The target is a Zeta toxin domain-containing protein from a Planctomycetota bacterium.

Target sequence: MNTVFMTIGFSGSGKSTYAKEYVKYHPDTRIVSPDAFRTMFNGEYKYLPEMDDVITQSTFDAAENLLQAGYNVIIDCGNLTKADDRRGKWKNLHADKFVAFLMPTHKPVDWYVKRRKRKPHRKMDLVTLVETEMRAFEPPTLDEFDEIVRIK

Starting minibinder: MSEDEKEIEEILKEIARVVKNNEELSEIFEEFKEEIDGAKDEEEFVKVLVKMAKVLSKKSGKDSELRSVLRKLSRVLLKLMRRF

Co-folded model of the target and the binder:
Amino acid sequence: MNTVFMTIGFSGSGKSTYAKEYVKYHPDTRIVSPDAFRTMFNGEYKYLPEMDDVITQSTFDAAENLLQAGYNVIIDCGNLTKADDRRGKWKNLHADKFVAFLMPTHKPVDWYVKRRKRKPHRKMDLVTLVETEMRAFEPPTLDEFDEIVRIK
Amino acid sequence: MSEDEKEIEEILKEIARVVKNNEELSEIFEEFKEEIDGAKDEEEFVKVLVKMAKVLSKKSGKDSELRSVLRKLSRVLLKLMRRF
């Protein structure tokens, strides 16, 4: 049984960049991402709400397969809120340890907006998105995670 | 009514309850409620709710019951905003 890592951060906070850098230097660790499954299944990045359950289950199953093969796994998505149908669902994975990779959360909104690549088909501006993420955000706690790594 | 719309309706009732004894917040909520009820489509509905969450959040205390309810609303709004 190995470690599950969860990236936690707003749009533009550098979650995927951090995860990719981590696995470059930790060959025992692999990444799974709901957005990667969306891109793969739809032939391009596209959000289809009817696919949410399939995307979630595919991400979960891929993580379980990697853990069973002896890898650590990073769950690369926002993981902003802790309810059982949000980041809490990953706690059902069979791992010895759960660790949060907490991206910077105290930057001004413009900091995140300037770093965020535009996604196709998004109509609402990035300022509104990041502000809503900040209002929704539930910081990770040590009753959820064995360790919280605060990323600079 | 979708599951998300039902959750939002419950949250709106909770906001109404939380602000009822504050005249300023009640007036703000009632004005937004009229806009919400008059929204012509889902995109306008979500935009009005996001605006309401922003305005009410600025006037709420850091650890207030209102702030907690607005956090719940914002979680649902993040889900709905992905459609646009």

All structures and binding effects here come from computation rather than measurement.

Does the binder mutation S57D compromise predicted binding relative to the parent, the best design so far?

Result: No, it roughly matches it. In helix 3, serine only grazes target R135, while aspartate rests against it without forming a salt bridge. The starting design remains the parent.

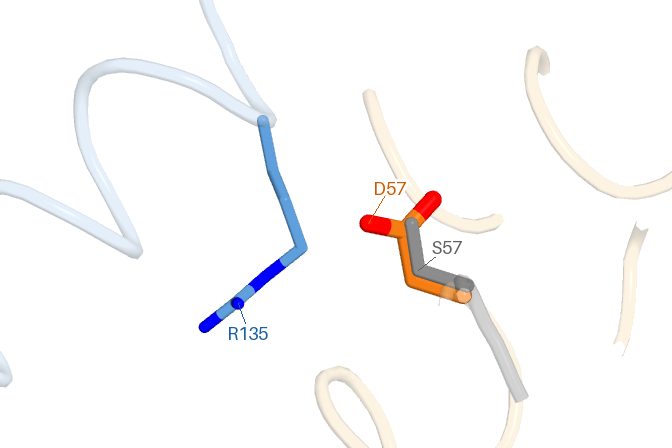
S57D beside target R135, with the old side chain gray, the new one orange and target residues blue. In every panel, a dashed line is a polar contact in that particular model; the description keeps to bonds found in a majority of the models.

Would the S74W candidate be preferred over the parent for engaging the target?

Result: No, the parent is predicted to bind far better. Serine in helix 4 fits against target R135 and A136. Tryptophan also reaches T132, but binder R71 loses target A136 as neighboring contacts shift. The large ring probably crowds a close fit.

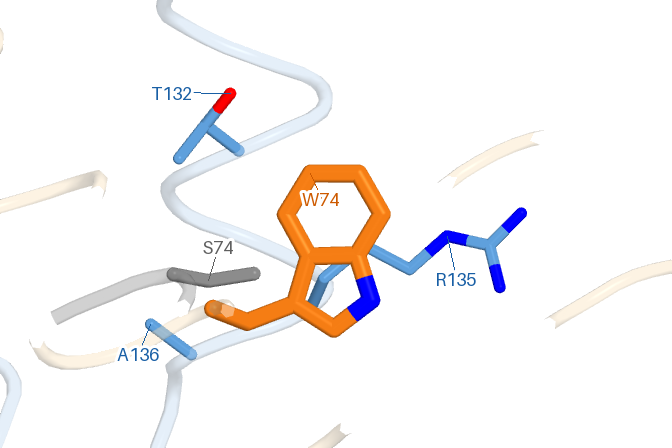
S74W with target T132, R135 and A136.

Does R82W leave the target bound more firmly than the parent does?

Result: No, less firmly in the model. This helix 4 arginine forms a salt bridge with target D35 and a hydrogen bond to Y45, despite the like charge of R38 nearby. Tryptophan keeps contact with target Y47 and adds R122, which apparently cannot repay the lost polar bonds.

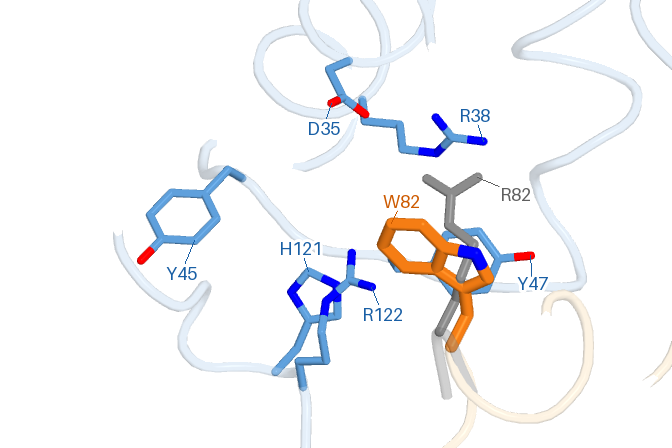
R82W with target D35, R38, Y45, Y47 and R122.

Before K54R/R71E/R75F/L77F goes on the order sheet, is it expected to hurt binding?

Result: Yes, severely, and the candidate cannot be placed reliably on the target. In the parent, K54 pairs with target E131, R71 meets A136 and E138, R75 meets T81, and L77 skims T132. Glutamate near target E138 could be repelled, but no mutation can be singled out.

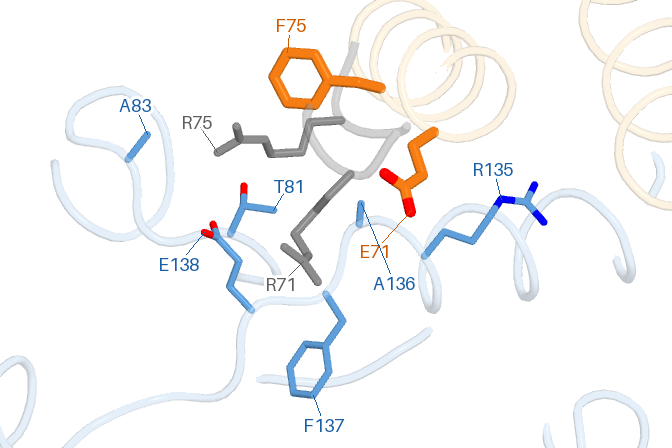
R75F and R71E with target T81, A136 and E138.

Is the predicted effect of M81V on affinity enhancing, neutral or detrimental?

Result: Strongly detrimental. From helix 4, methionine spans target M124, T128, L129 and T132, whereas valine reaches only M124. This patch seems to need a long, flexible, nonpolar side chain.

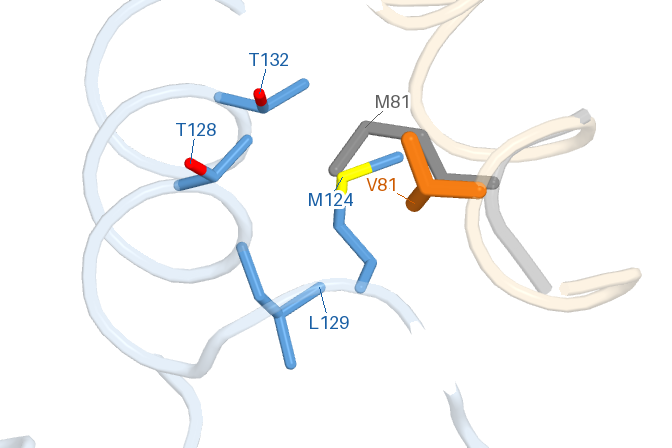
M81V with target M124, T128, L129 and T132.

Does the R71L/K79R/R82Y/R83F candidate bind more tightly than the parent?

Result: No, predicted binding is much weaker. Binder Y82 hydrogen-bonds to target E133, and F83 lies against target Y47, L48 and P49. However, the bonds to target D35 and Y45 disappear, L71 loses target E138, and R79 approaches the like-charged target R86. These costs may together outweigh the new aromatic contacts.

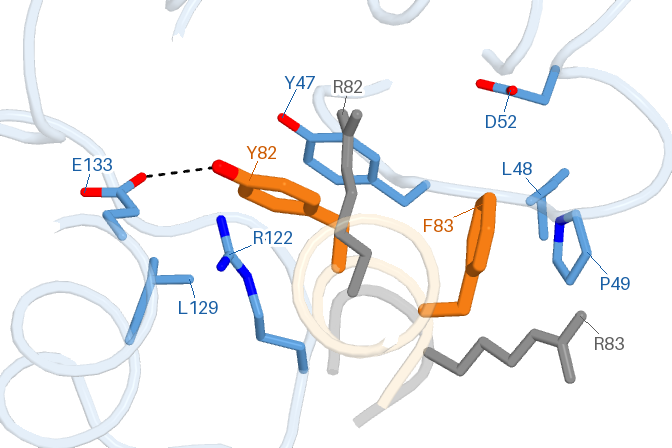
R82Y and R83F with target Y47, L48, P49 and E133.

Does R82E compromise binding relative to the parent?

Result: Yes, the model says it does. Glutamate stays against target Y47 and forms a salt bridge with R86, but gives up D35 and Y45. The new charge pair appears not to replace what arginine supplies.

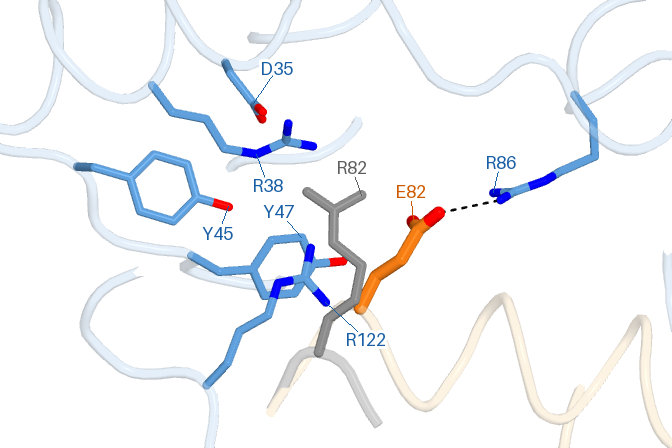
R82E with target D35, Y45, Y47 and R86.

Would S74Q/L77I/L78F/F84Q be preferred over the parent?

Result: No, the parent is expected to bind far better, and the candidate finds no dependable binding position. The parent's S74 and L78 sit against the target helix carrying T132 to A136. Enlarging both may cause crowding, though the changes at 77 and 84 could also contribute.

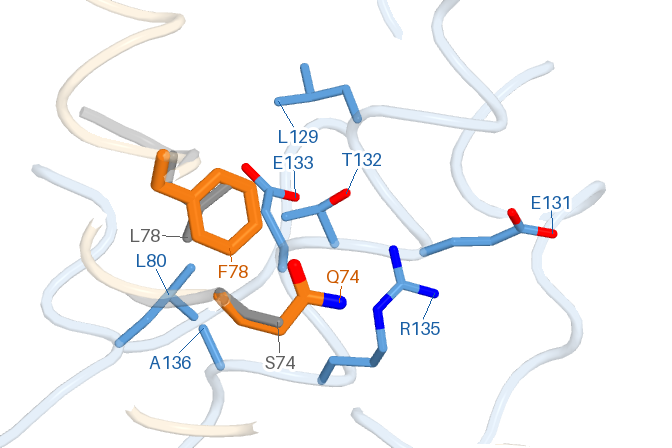
L78F and S74Q overlaid on the parent's pose, with target T132, E133, R135 and A136.

With V46I/A53I/S57L/L77F, is the target held more firmly?

Result: No, far less firmly by prediction. Binder I46 still only brushes target M124, while I53 and L57 press on R135 and F77 on T132. New contacts appear elsewhere, but binder R71 loses target A136 and binder M81 loses target T128. The combined bulk may disturb how the helices sit.

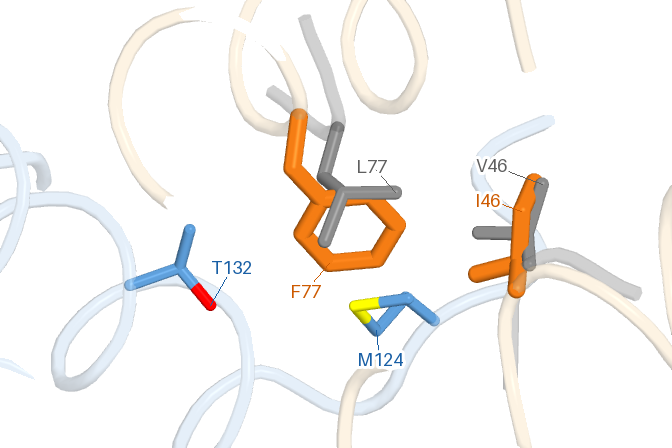
L77F and V46I with target M124 and T132.

If R75Q were ordered, should binding be expected to suffer?

Result: No, it is predicted to improve. Arginine in helix 4 leans on target T81. Glutamine keeps that contact, adds A136, and hydrogen-bonds to both the A136 backbone and E138. Its shorter, neutral side chain seems to put the amide just where these partners lie. This candidate becomes the parent.

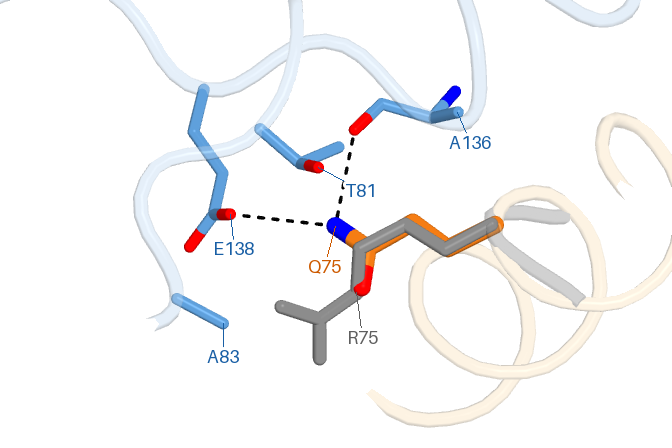
R75Q with target T81, A136 and E138.

How does A53V/L78V/K79M/R83Y affect modelled affinity: is it enhancing, neutral or detrimental?

Result: Detrimental. Binder V53 stays on target R135, M79 has no lasting partner, and Y83 gains a hydrogen bond to target D52. The shorter V78 loses target A136, and the salt bridges to target E131 and D35 break. Those losses plausibly dominate, though their source is not isolated.

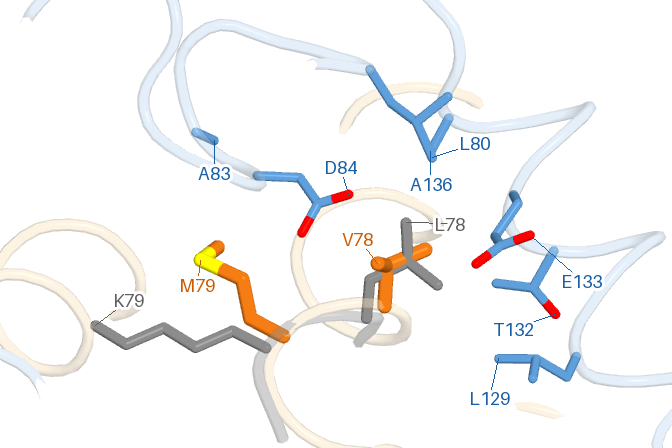
L78V and K79M with target L80, T132, E133 and A136.

Is R71Y/Q75R/L78I/F84N predicted to bind more tightly than the parent?

Result: No, much more weakly, with no trustworthy arrangement of the complex. It undoes the helpful glutamine at 75 and alters binder R71 and L78, all of which touch target A136. The reversal alone is unlikely to explain this, since the starting design docks with R75.

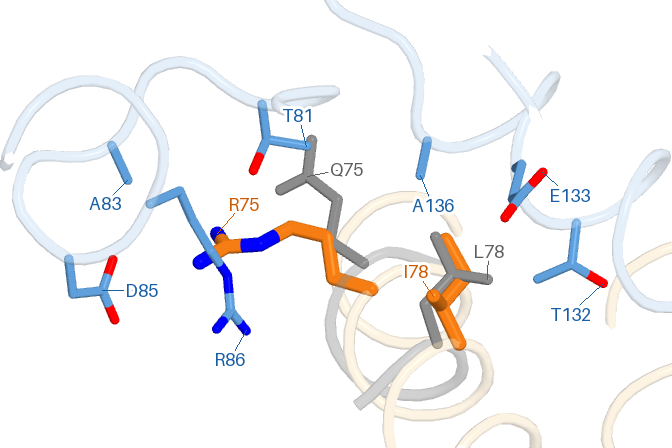
Q75R and L78I with target T81, T132, E133 and A136.

Does K47R/K54N/R71L/R82N compromise predicted binding?

Result: Yes, greatly. Binder R47 hydrogen-bonds to the target K123 backbone and N54 to target R135, while L71 moves from target A136 to E138. The neutral asparagines at 54 and 82 forfeit the salt bridges to target E131 and D35, a likely part of the cost.

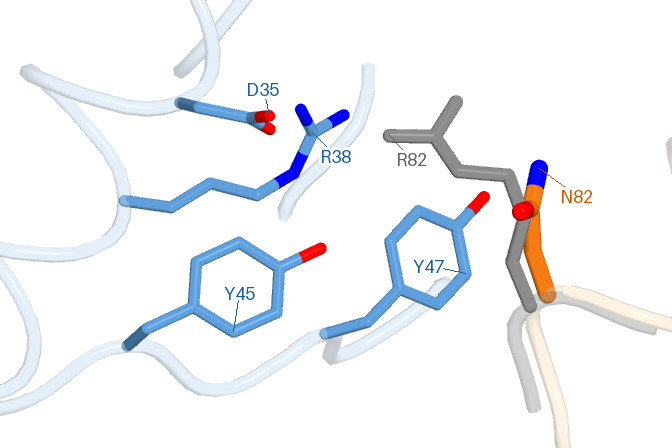
R82N with target D35, R38, Y45 and Y47.

Would R83K be preferred over the parent?

Result: No, neither is predicted to bind better. Lysine keeps the positive charge and trades contact with target Y47 for P49, apparently an even exchange. The parent keeps R83.

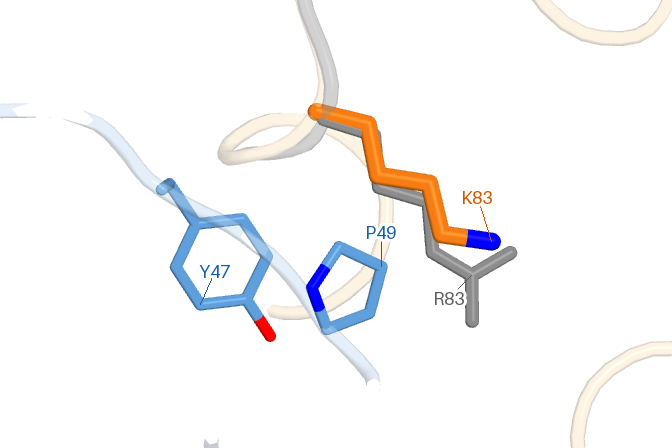
R83K with target Y47 and P49.

Does L78W give a firmer hold on the target?

Result: No, the computed hold is far weaker. Leucine nestles against target T132, E133 and A136. Tryptophan hydrogen-bonds to E133 and reaches L80 and T81, but leaves T132 and A136. Fitting this helical surface seems to matter more than reaching beyond it.

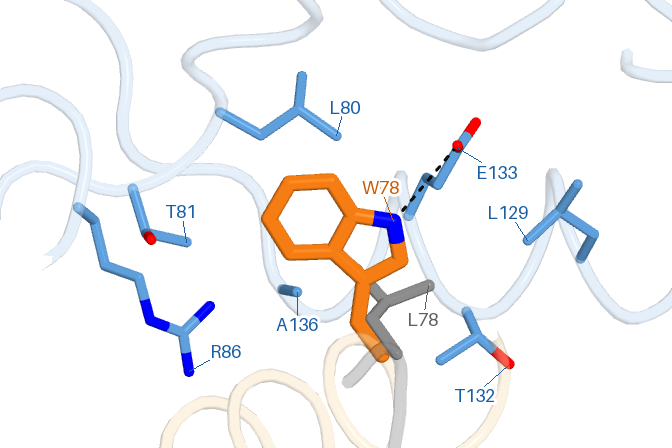
L78W with target L80, T81, T132, E133 and A136.

Before E43D/Q75A/R82Q/F84Y is ordered, does it look likely to hurt binding?

Result: Yes, predicted binding suffers. Binder D43 loses the salt bridge to target K123, A75 cannot hydrogen-bond to target A136 or E138, and Q82 trades the target D35 salt bridge for a hydrogen bond to Y47. Binder Y84 merely grazes target H121. The polar losses probably add up.

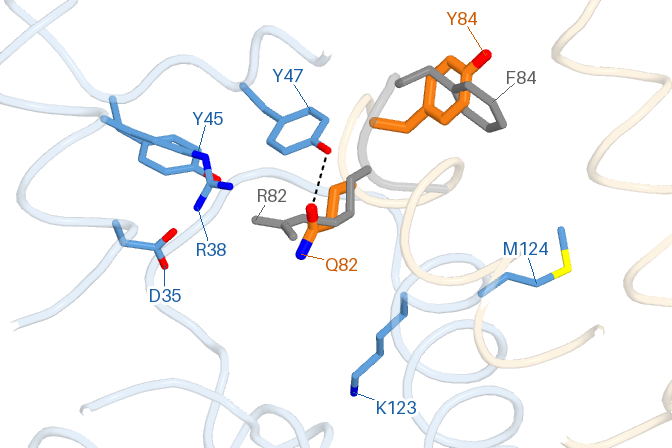
R82Q and F84Y with target D35, Y47, K123 and M124.

Is E43L/V50A/S64A/F84Y predicted to be enhancing, neutral or detrimental?

Result: Enhancing. In helix 3, L43 replaces a salt bridge to target K123 with packing against it, A50 hydrogen-bonds through its backbone to target R135, and V46 settles against target M124. Binder A64 makes no lasting target contact. The terminal Y84 rests on target K123 and forms backbone hydrogen bonds with K123 and M124.

A smaller residue at 50 may allow a closer approach, but the credit belongs to the set: F84Y makes no such bonds in the previous candidate. This one becomes the parent.

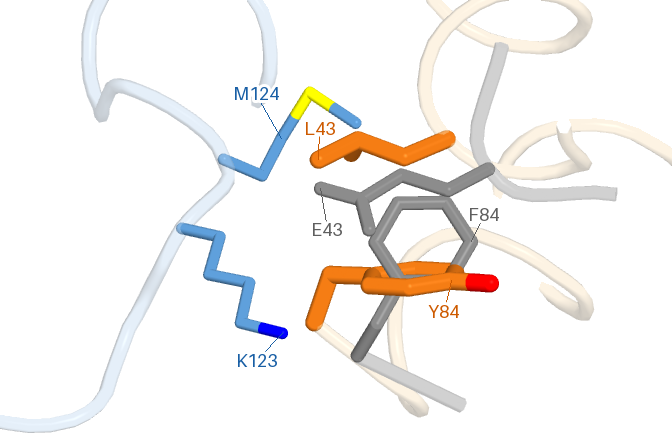
F84Y and E43L with target K123 and M124.

Does K54R/R71M/M81Q/R83Y bind the target more tightly than the parent?

Result: No, modelled binding is weaker. Binder R54 keeps the salt bridge to target E131, M71 adds target E138, and Y83 hydrogen-bonds to target D52. But Q81 loses target L129 and T132, as valine does, and the backbone bonds from A50 to target R135 and Y84 to target K123 vanish. Polar glutamine may suit methionine's patch poorly, though it is not tested alone.

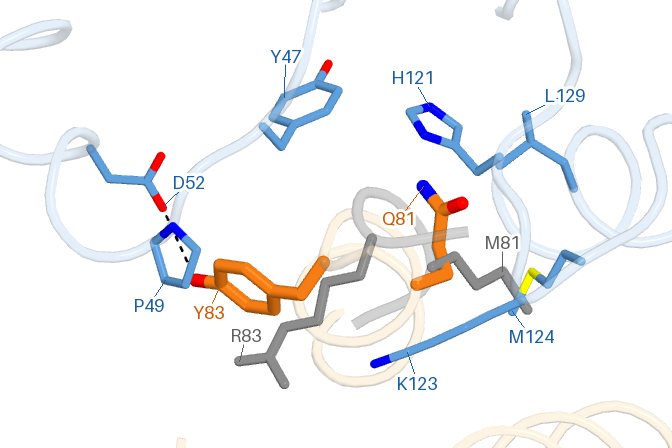
M81Q and R83Y with target P49, D52, M124 and L129.

The best design overall carries E43L/V50A/S64A/R75Q/F84Y and is predicted to bind far better than the start, with a confidently modelled interface.

Final sequence: MSEDEKEIEEILKEIARVVKNNEELSEIFEEFKEEIDGAKDELEFVKVLAKMAKVLSKKSGKDAELRSVLRKLSQVLLKLMRRY

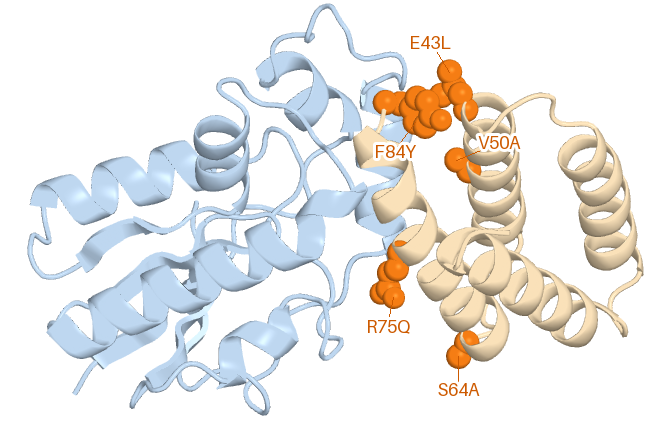
The final complex, with the target pale blue, the binder pale orange and side chains that differ from the start as orange spheres.

The predictions favor a binder whose helix 4 fits closely against the target surface from M124 to E138. That means a small residue at 74, glutamine at 75 to hydrogen-bond with target A136 and E138, leucine at 78 against T132, E133 and A136, and methionine at 81 across M124, L129 and T132. Arginine is favored at 82 beside target Y47, although its salt bridge to D35 is absent from the final model.

In helix 3, the best design keeps K54 paired with target E131. Its L43, A50 and terminal Y84, supported only as a set with A64, engage target K123, M124 and R135. Aspartate at 57 and lysine at 83 are tolerated. The predictions argue against tryptophan at 74, 78 or 82, a short side chain at 81 and a reversed charge at 82, and they suggest that new contacts seldom make up for displacing well-fitted ones.